# Designing a minibinder against an AlpA family regulator

The target is an AlpA family transcriptional regulator from Massilia, and the sequence used here may be just one domain of it.

Target sequence: MIQNDHLIPVTKVASILGIGVSTAWLWCTTKAGFPIPMRLSPKCTRWSLNEVNSFAEGLKLARYCG

The site combines a helical surface with neighboring strands and loops. An 88-residue minibinder meets it mainly through its third and fourth helices.

Starting binder: SIYERRAKEIVEGLIRMIEKNFPDSKQAQRIVKEIRELAKDPGNNINDIFELLVIIALNHPMSDDQSAEFVSLMKQLVAVDRAAAAAQ

Backbone model:
Amino acid sequence: MIQNDHLIPVTKVASILGIGVSTAWLWCTTKAGFPIPMRLSPKCTRWSLNEVNSFAEGLKLARYCG
Amino acid sequence: SIYERRAKEIVEGLIRMIEKNFPDSKQAQRIVKEIRELAKDPGNNINDIFELLVIIALNHPMSDDQSAEFVSLMKQLVAVDRAAAAAQ
Repeated sequence: MIQNDHLIPVTKVASILGIGVSTAWLWCTTKAGFPIPMRLSPKCTRWSLNEVNSFAEGLKLARYCG
Repeated sequence: SIYERRAKEIVEGLIRMIEKNFPDSKQAQRIVKEIRELAKDPGNNINDIFELLVIIALNHPMSDDQSAEFVSLMKQLVAVDRAAAAAQ
């Protein structure tokens, strides 16, 4: 089930999506379908790389379909 | 700096909103205490502040009105952070 997945920090999420780190935090609360992070410990919040990539693909599909 | 003062004002607004809307949440109470300490130096602590605010938002259901207020303040904080970075 978990094949080639990685847990990535907000800085990597921001880099993958081409947005600022503060925007990535904002999107957690505002952007429909944004991957829900995991809090592994205090100040250790991570995202699934596969989920972030899937979110990015969804944005591309919305562009073409809309 | 003007950005530091503005950031402190916005964070205080977020704290007041959280305390008003989740007065019985022990998680929110603990997080607010931590945010207050971090807000003494918001420029160096801004990512930690954002993370804690997101944790509150993900763990506390909000009405449409509560969500709109939270998002408005979050957007203002993002704008100040970006303006501060651009001024460097």

On the target, the helical surface includes S22, T23, W25, L26, C28, T29 and T30. R39 and T45 lie in strands, and P37 and K43 in loops.

All structures and effects on binding described here come from computation, with nothing measured in the laboratory. Each variant makes one or more swaps in the best design so far. Swaps are always in the binder, and the partners a binder residue touches are always in the target.

## F50I/A57P

What happens when two residues of binder helix 3 change together? F50 rests against the target's S22 and W25, while A57 only grazes T29.

The variant ranks far lower than the start, and no reliable bound arrangement emerges. Proline may disrupt the helix and isoleucine may fit W25 poorly, but the two effects cannot be separated.

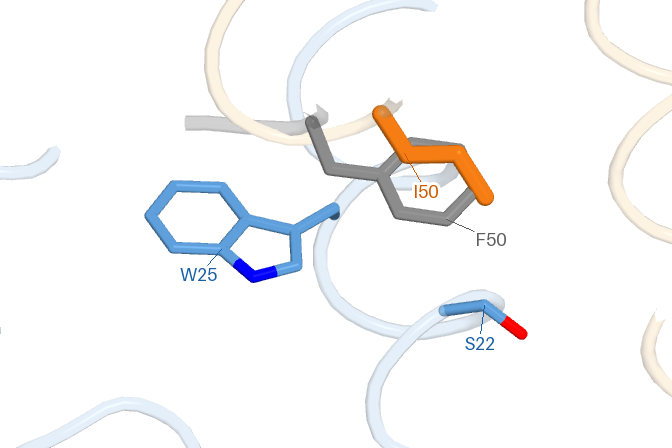
F50I is shown with the old side chain in gray, the new one in orange and the target's S22 and W25 in blue. Dashes in these pictures mark polar contacts in a single prediction; the text goes by what most predictions agree on, which may be fewer bonds.

## F50D

Can aspartate replace the F50 ring that lies against the target's S22 and W25?

Predicted affinity is lower. D50 hydrogen-bonds to S22 and still touches W25, but a small charged group is probably a poorer neighbor for tryptophan than a broad nonpolar ring.

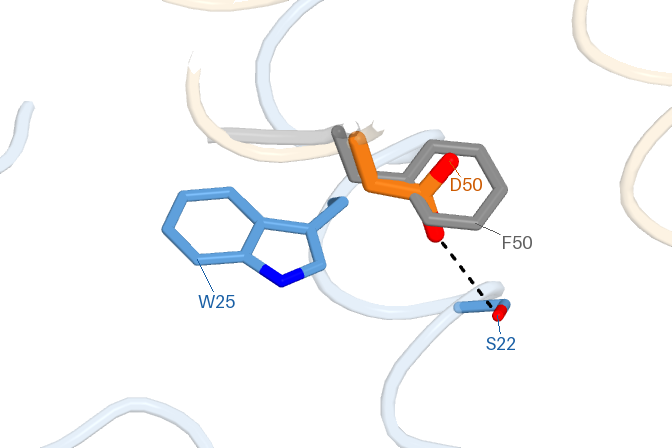
F50D appears beside the target's S22 and W25.

## N47V/E51R/F70M

How does the binder respond to swaps in both contact helices? In helix 3, N47 brushes the target's V21 and W25, while E51 lies against W25 and T45 and hydrogen-bonds to the side chain and backbone of T45. In helix 4, F70 touches T29.

This is expected to be a much weaker binder, and it cannot be placed on the target with confidence. Disturbing the T45 bonds is one plausible cause, though any of the swaps could contribute.

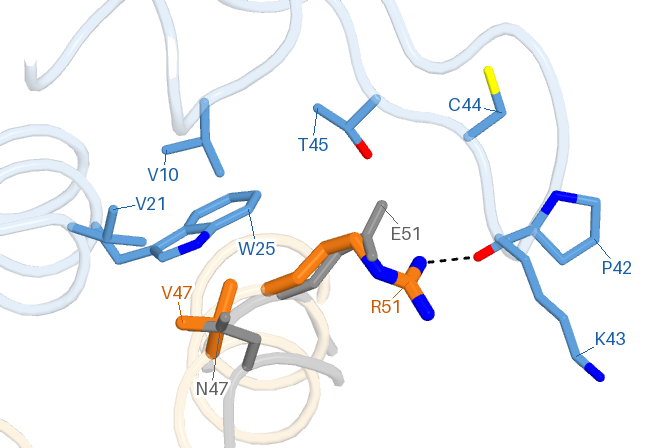
E51R and N47V are shown with target residues including V21, W25 and T45.

## D48Q/F50T/E51Q

What if three helix 3 residues become neutral and polar? D48 forms a salt bridge with the target's K43, F50 meets S22 and W25, and E51 touches W25 and bonds to T45.

The variant underperforms badly in silico, leaving its position on the target uncertain. Removing two charges and an aromatic ring may weaken several neighboring contacts at once.

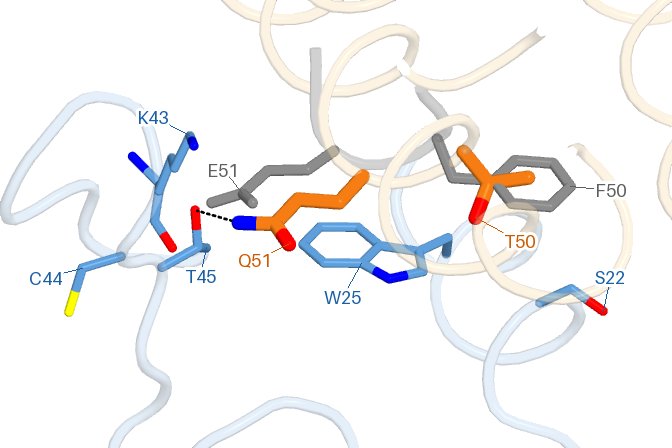
E51Q and F50T are drawn with target residues including S22, W25, K43 and T45.

## R82E

What does reversing a charge in helix 4 do? The binder's R82 hydrogen-bonds to the target's T23.

The swap is predicted to improve binding, and this variant becomes the best design so far. E82 also bonds to T23, so the contacts do not explain the gain. Negative charge may simply suit these surroundings better.

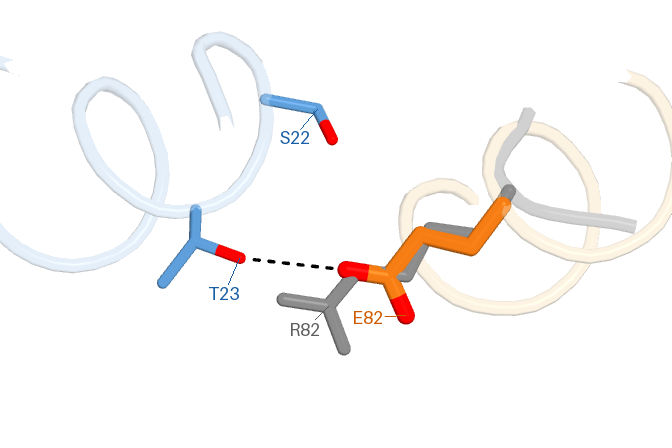
R82E is shown near the target's S22 and T23.

## E51V

Can valine stand in for E51, which sits against the target's W25 and hydrogen-bonds to T45?

Predicted affinity is far lower. V51 touches W25, R39 and T45, but its side chain cannot form hydrogen bonds. The binder's V54 also loses W25, and its L58 loses P37, suggesting that the glutamate helps seat helix 3.

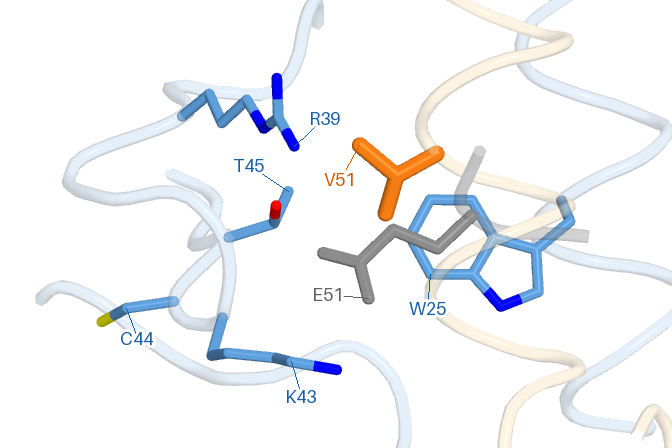
E51V appears among target residues including W25, R39 and T45.

## E51M/A57G

How does methionine at 51 fare alongside glycine at 57? In helix 3, E51 contacts the target's W25 and bonds to T45, and A57 lightly touches T29.

The pair ranks much lower. M51 keeps only W25, and G57 has no lasting partner. The missing T45 bonds are again a likely cause, although glycine may also loosen the helix.

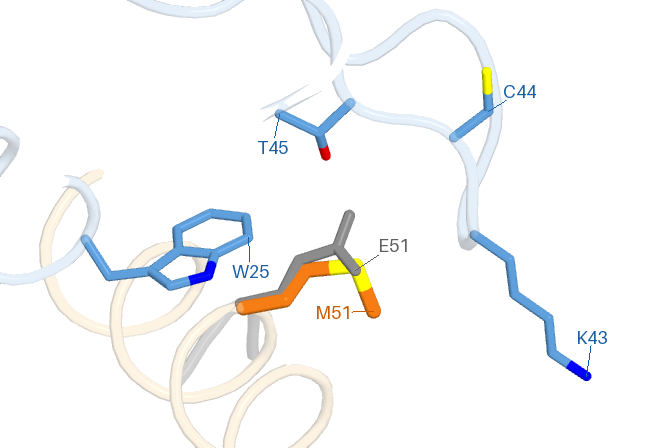
E51M is shown with the target's W25, K43, C44 and T45.

## D48E

Does the length of the acid at position 48 matter? In the best design so far, this helix 3 aspartate only skims the target's K43.

Predicted affinity is about the same, so D48 stays. E48 lies against K43 and forms a salt bridge, while the binder's M74 loses contact with L26. The gain and loss may offset each other.

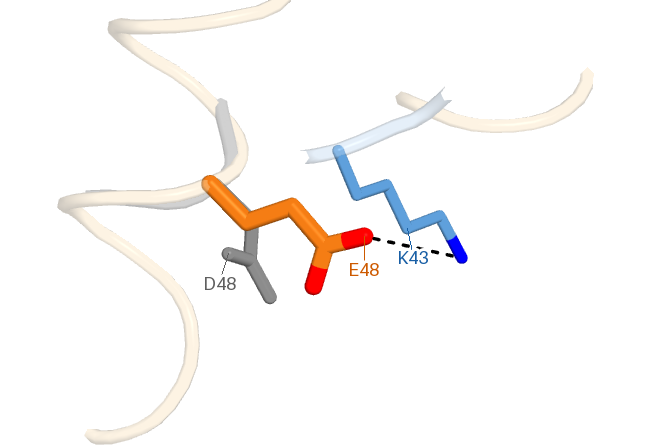
D48E is drawn beside the target's K43.

## E34K/D81E/E82R

What follows from reversing two charges and lengthening an acid? E34 in helix 2 grazes the target's K43. In helix 4, D81 hydrogen-bonds to S22 and E82 to T23.

The combination is predicted to impair binding. K34 makes no stable contact, E81 and R82 retain the bonds at their positions, and the binder's E51 loses its bond to the T45 backbone. Undoing R82E probably contributes, but its share is not isolated here.

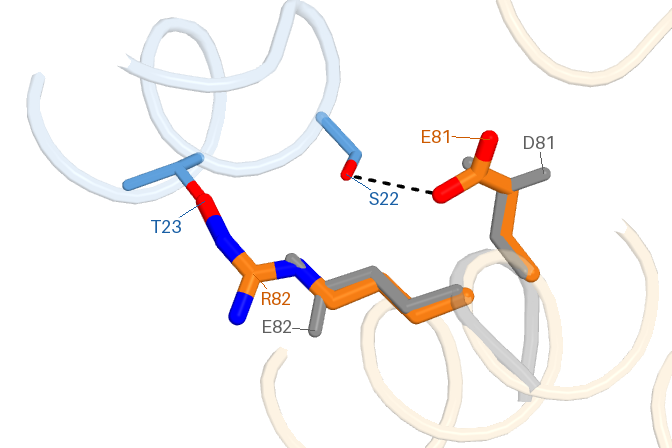
E82R and D81E are shown with the target's S22 and T23.

## D24K/L58Y/K75E

What comes of adding a ring and reversing two charges? The binder's D24 sits in a loop without a regular partner, L58 in helix 3 touches the target's P37, and K75 in helix 4 rests on L26.

This variant outperforms the best design so far in silico, and all three swaps carry forward. Y58 spreads across C28, I36 and P37 and hydrogen-bonds to the C28 backbone. K24 remains unengaged, E75 still meets L26, and the binder's F70 loses T29. Tyrosine's ring and hydroxyl offer a plausible explanation, though the charge changes may also matter.

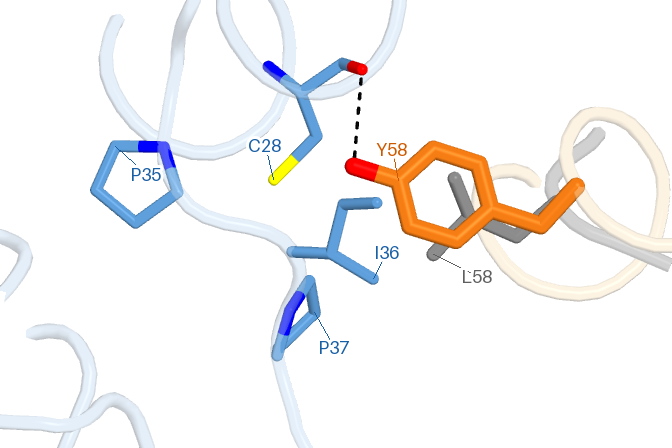
L58Y appears with the target's C28, P35, I36 and P37.

## D81Y

Would tyrosine suit position 81 in helix 4, where aspartate hydrogen-bonds to the target's S22?

The swap is predicted to impair binding severely. Y81 leans on S22 without the hydrogen bond. The lost bond, the lost charge or the added bulk could each be responsible.

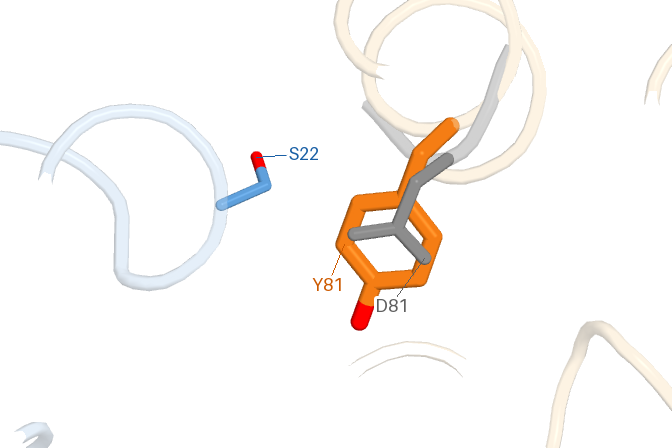
D81Y is shown next to the target's S22.

## E51R/Y58F/V78T

How do swaps spread across the interface combine? In helix 3, E51 touches the target's W25, K43 and T45 and bonds to T45, while Y58 covers C28, I36 and P37 and bonds to C28. V78 in helix 4 meets S22 and L26.

The variant ranks lower. R51 keeps W25 and K43 but trades T45 for a bond to the P42 backbone, and F58 keeps only I36 and P37. T78 retains both partners. Elsewhere, the binder's D81 settles against S22, and its D48 loses the contact and salt bridge with K43. The lost polar interactions probably outweigh the new ones.

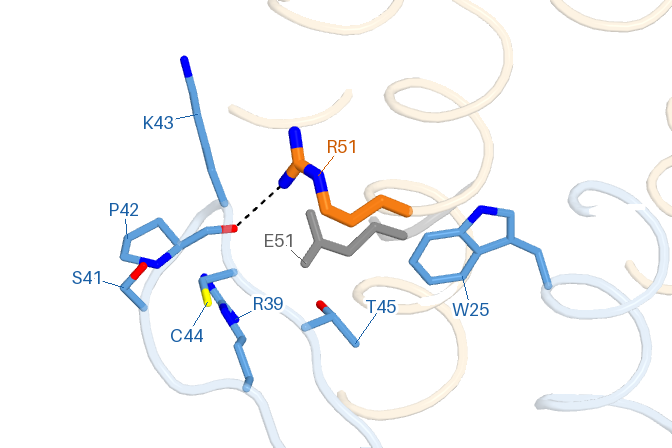
E51R is drawn among target residues including W25, P42, K43 and T45.

## Y58R/E75Q

What do arginine at 58 and glutamine at 75 bring? Y58 bonds to the target's C28 backbone and contacts C28, I36 and P37, while E75 lies against L26.

The result is expected to be a weaker binder. R58 reaches I36 and P37 but not C28, and Q75 keeps L26. Losing C28 seems the likelier cause, though neither swap is tested alone.

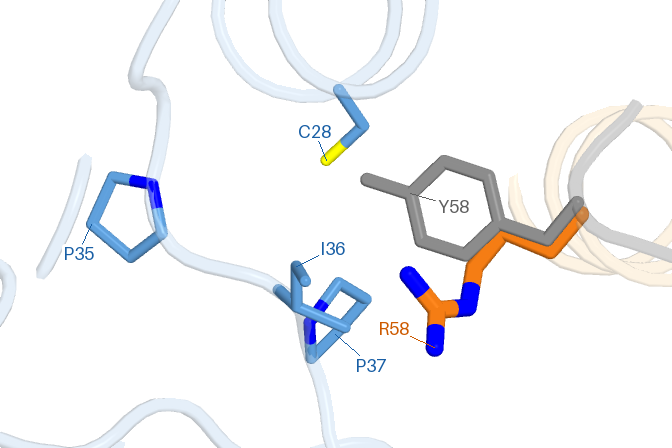
Y58R is shown with the target's C28, P35, I36 and P37.

## E75S

What if E75, resting on the target's L26 from helix 4, shrinks to serine?

The ranking is essentially unchanged, and E75 is retained. S75 hardly reaches L26, which suggests that neither this contact nor the negative charge contributes much.

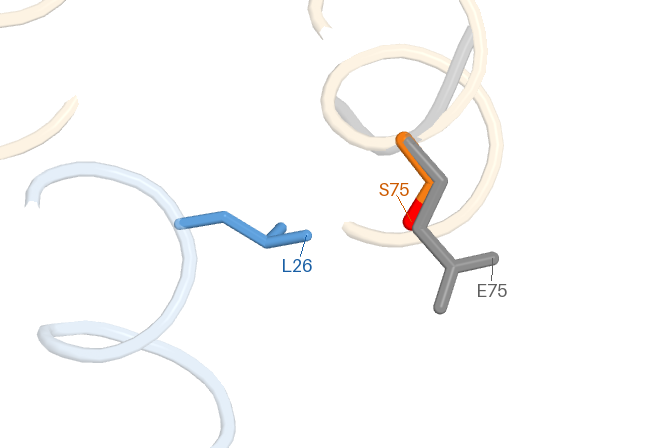
E75S appears beside the target's L26.

## I55E/S67H

How do a new acid and a histidine affect the interface? I55 in helix 3 lies against the target's R39, and S67 in helix 4 has no consistent partner.

Predicted affinity is higher, and both swaps join the best design so far. E55 keeps the R39 contact and adds a salt bridge, H67 hydrogen-bonds to the T29 backbone, and the binder's F70 regains T29. Pairing with arginine's positive charge and reaching a backbone group may both help, so neither swap gets sole credit.

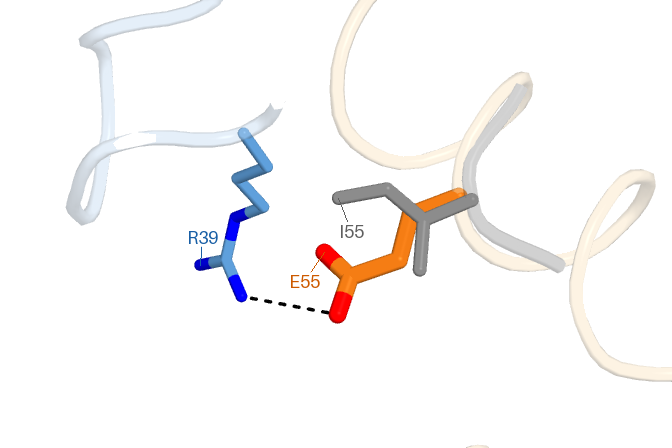
I55E is shown with the target's R39.

## M74V/D81E

What happens when one helix 4 side chain shortens and another lengthens? M74 touches the target's L26, and D81 hydrogen-bonds to S22.

In silico, the pair underperforms by a wide margin. Both new residues keep those contacts, but the binder's V78 loses L26 while its N47 gains a hydrogen bond to W25. Helix 4 may fit less snugly, although these modest changes do not fully explain so large a drop.

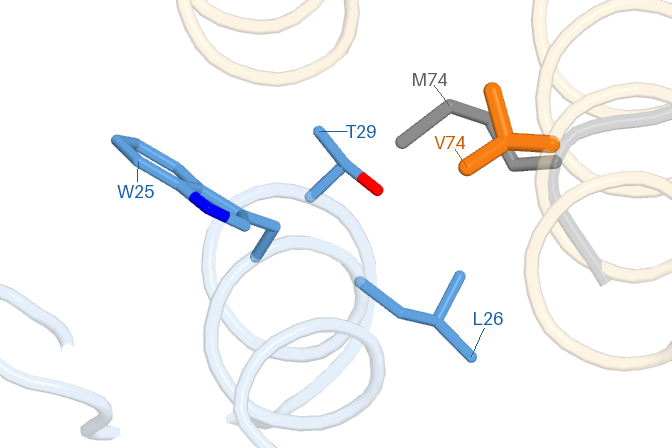
M74V is drawn with the target's W25, L26 and T29.

## G13S/L38A/D64S

Do swaps outside the contact surface matter? The binder's G13 in helix 1, L38 in helix 2 and D64 in helix 4 have no sustained contact with the target.

The variant ranks about level and is not carried forward. The new residues do not engage the target either, which probably explains the lack of change.

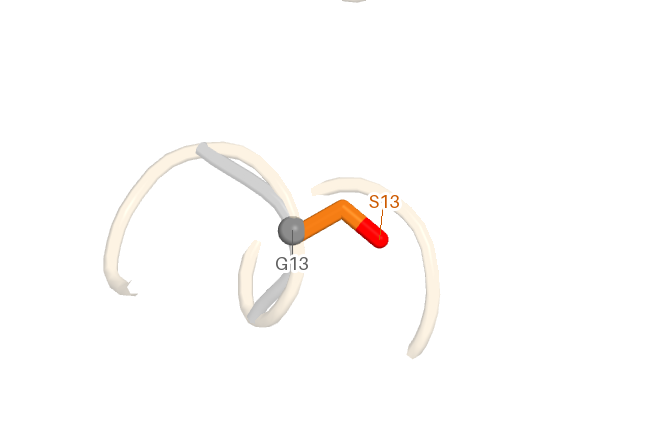
G13S is shown with no target residue close enough to draw.

## E9K/Y58N

How does asparagine at 58 fare together with a charge reversal in helix 1? E9 has no regular target partner, whereas Y58 covers C28, I36 and P37 and bonds to the C28 backbone.

Predicted affinity is much lower. Neither K9 nor N58 holds a contact, although the binder's N47 gains a hydrogen bond to W25. Asparagine is probably too short to span the patch that tyrosine covers, but an effect of E9K cannot be excluded.

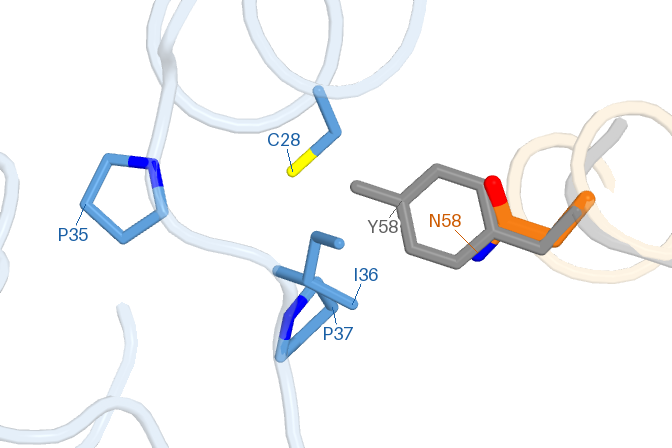
Y58N appears with the target's C28, P35, I36 and P37.

## D24K/I55E/L58Y/S67H/K75E/R82E

The best design overall carries these six swaps. It ranks far higher than the start, and its interface is predicted with confidence.

Final binder: SIYERRAKEIVEGLIRMIEKNFPKSKQAQRIVKEIRELAKDPGNNINDIFELLVEIAYNHPMSDDQHAEFVSLMEQLVAVDEAAAAAQ

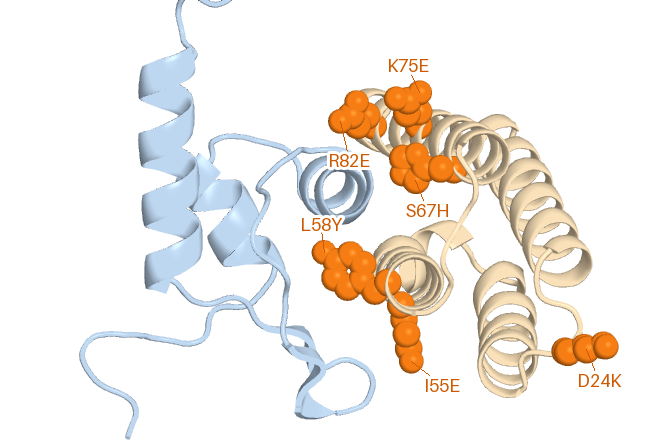
The whole final complex is shown with the target in pale blue, the binder in pale orange and side chains that differ from the start as orange spheres.

## What this target wants from a binder

On binder helix 3, the predictions favor an aromatic ring at 50 against the target's W25, and glutamate at 51 bonding to T45. At 58 they favor tyrosine, which can both cover I36 and P37 and bond to the C28 backbone. Acids at 48 and 55 pair with the target's K43 and R39, while V54, never varied, supplies nonpolar contact with W25 and C28.

On helix 4, the favored design sets nonpolar F70, V71, M74 and V78 against the target's helical surface around L26, T29 and T30. Hydrogen bonds flank this strip, from H67 to the T29 backbone, D81 to S22 and E82 to T23. Support for E55, Y58, H67 and M74 comes only from combined swaps. Binder position 75 tolerates serine, and 48 accepts either acid. The binder's R30 remains close to the target's R39, a possible repulsion that is untested.

The predictions argue against giving up the ring at 50, the glutamate at 51 or the tyrosine at 58, and against tyrosine at 81 or arginine at 82. Proline or glycine at 57 and the M74V/D81E pair also call for caution, since the variants containing them rank far lower.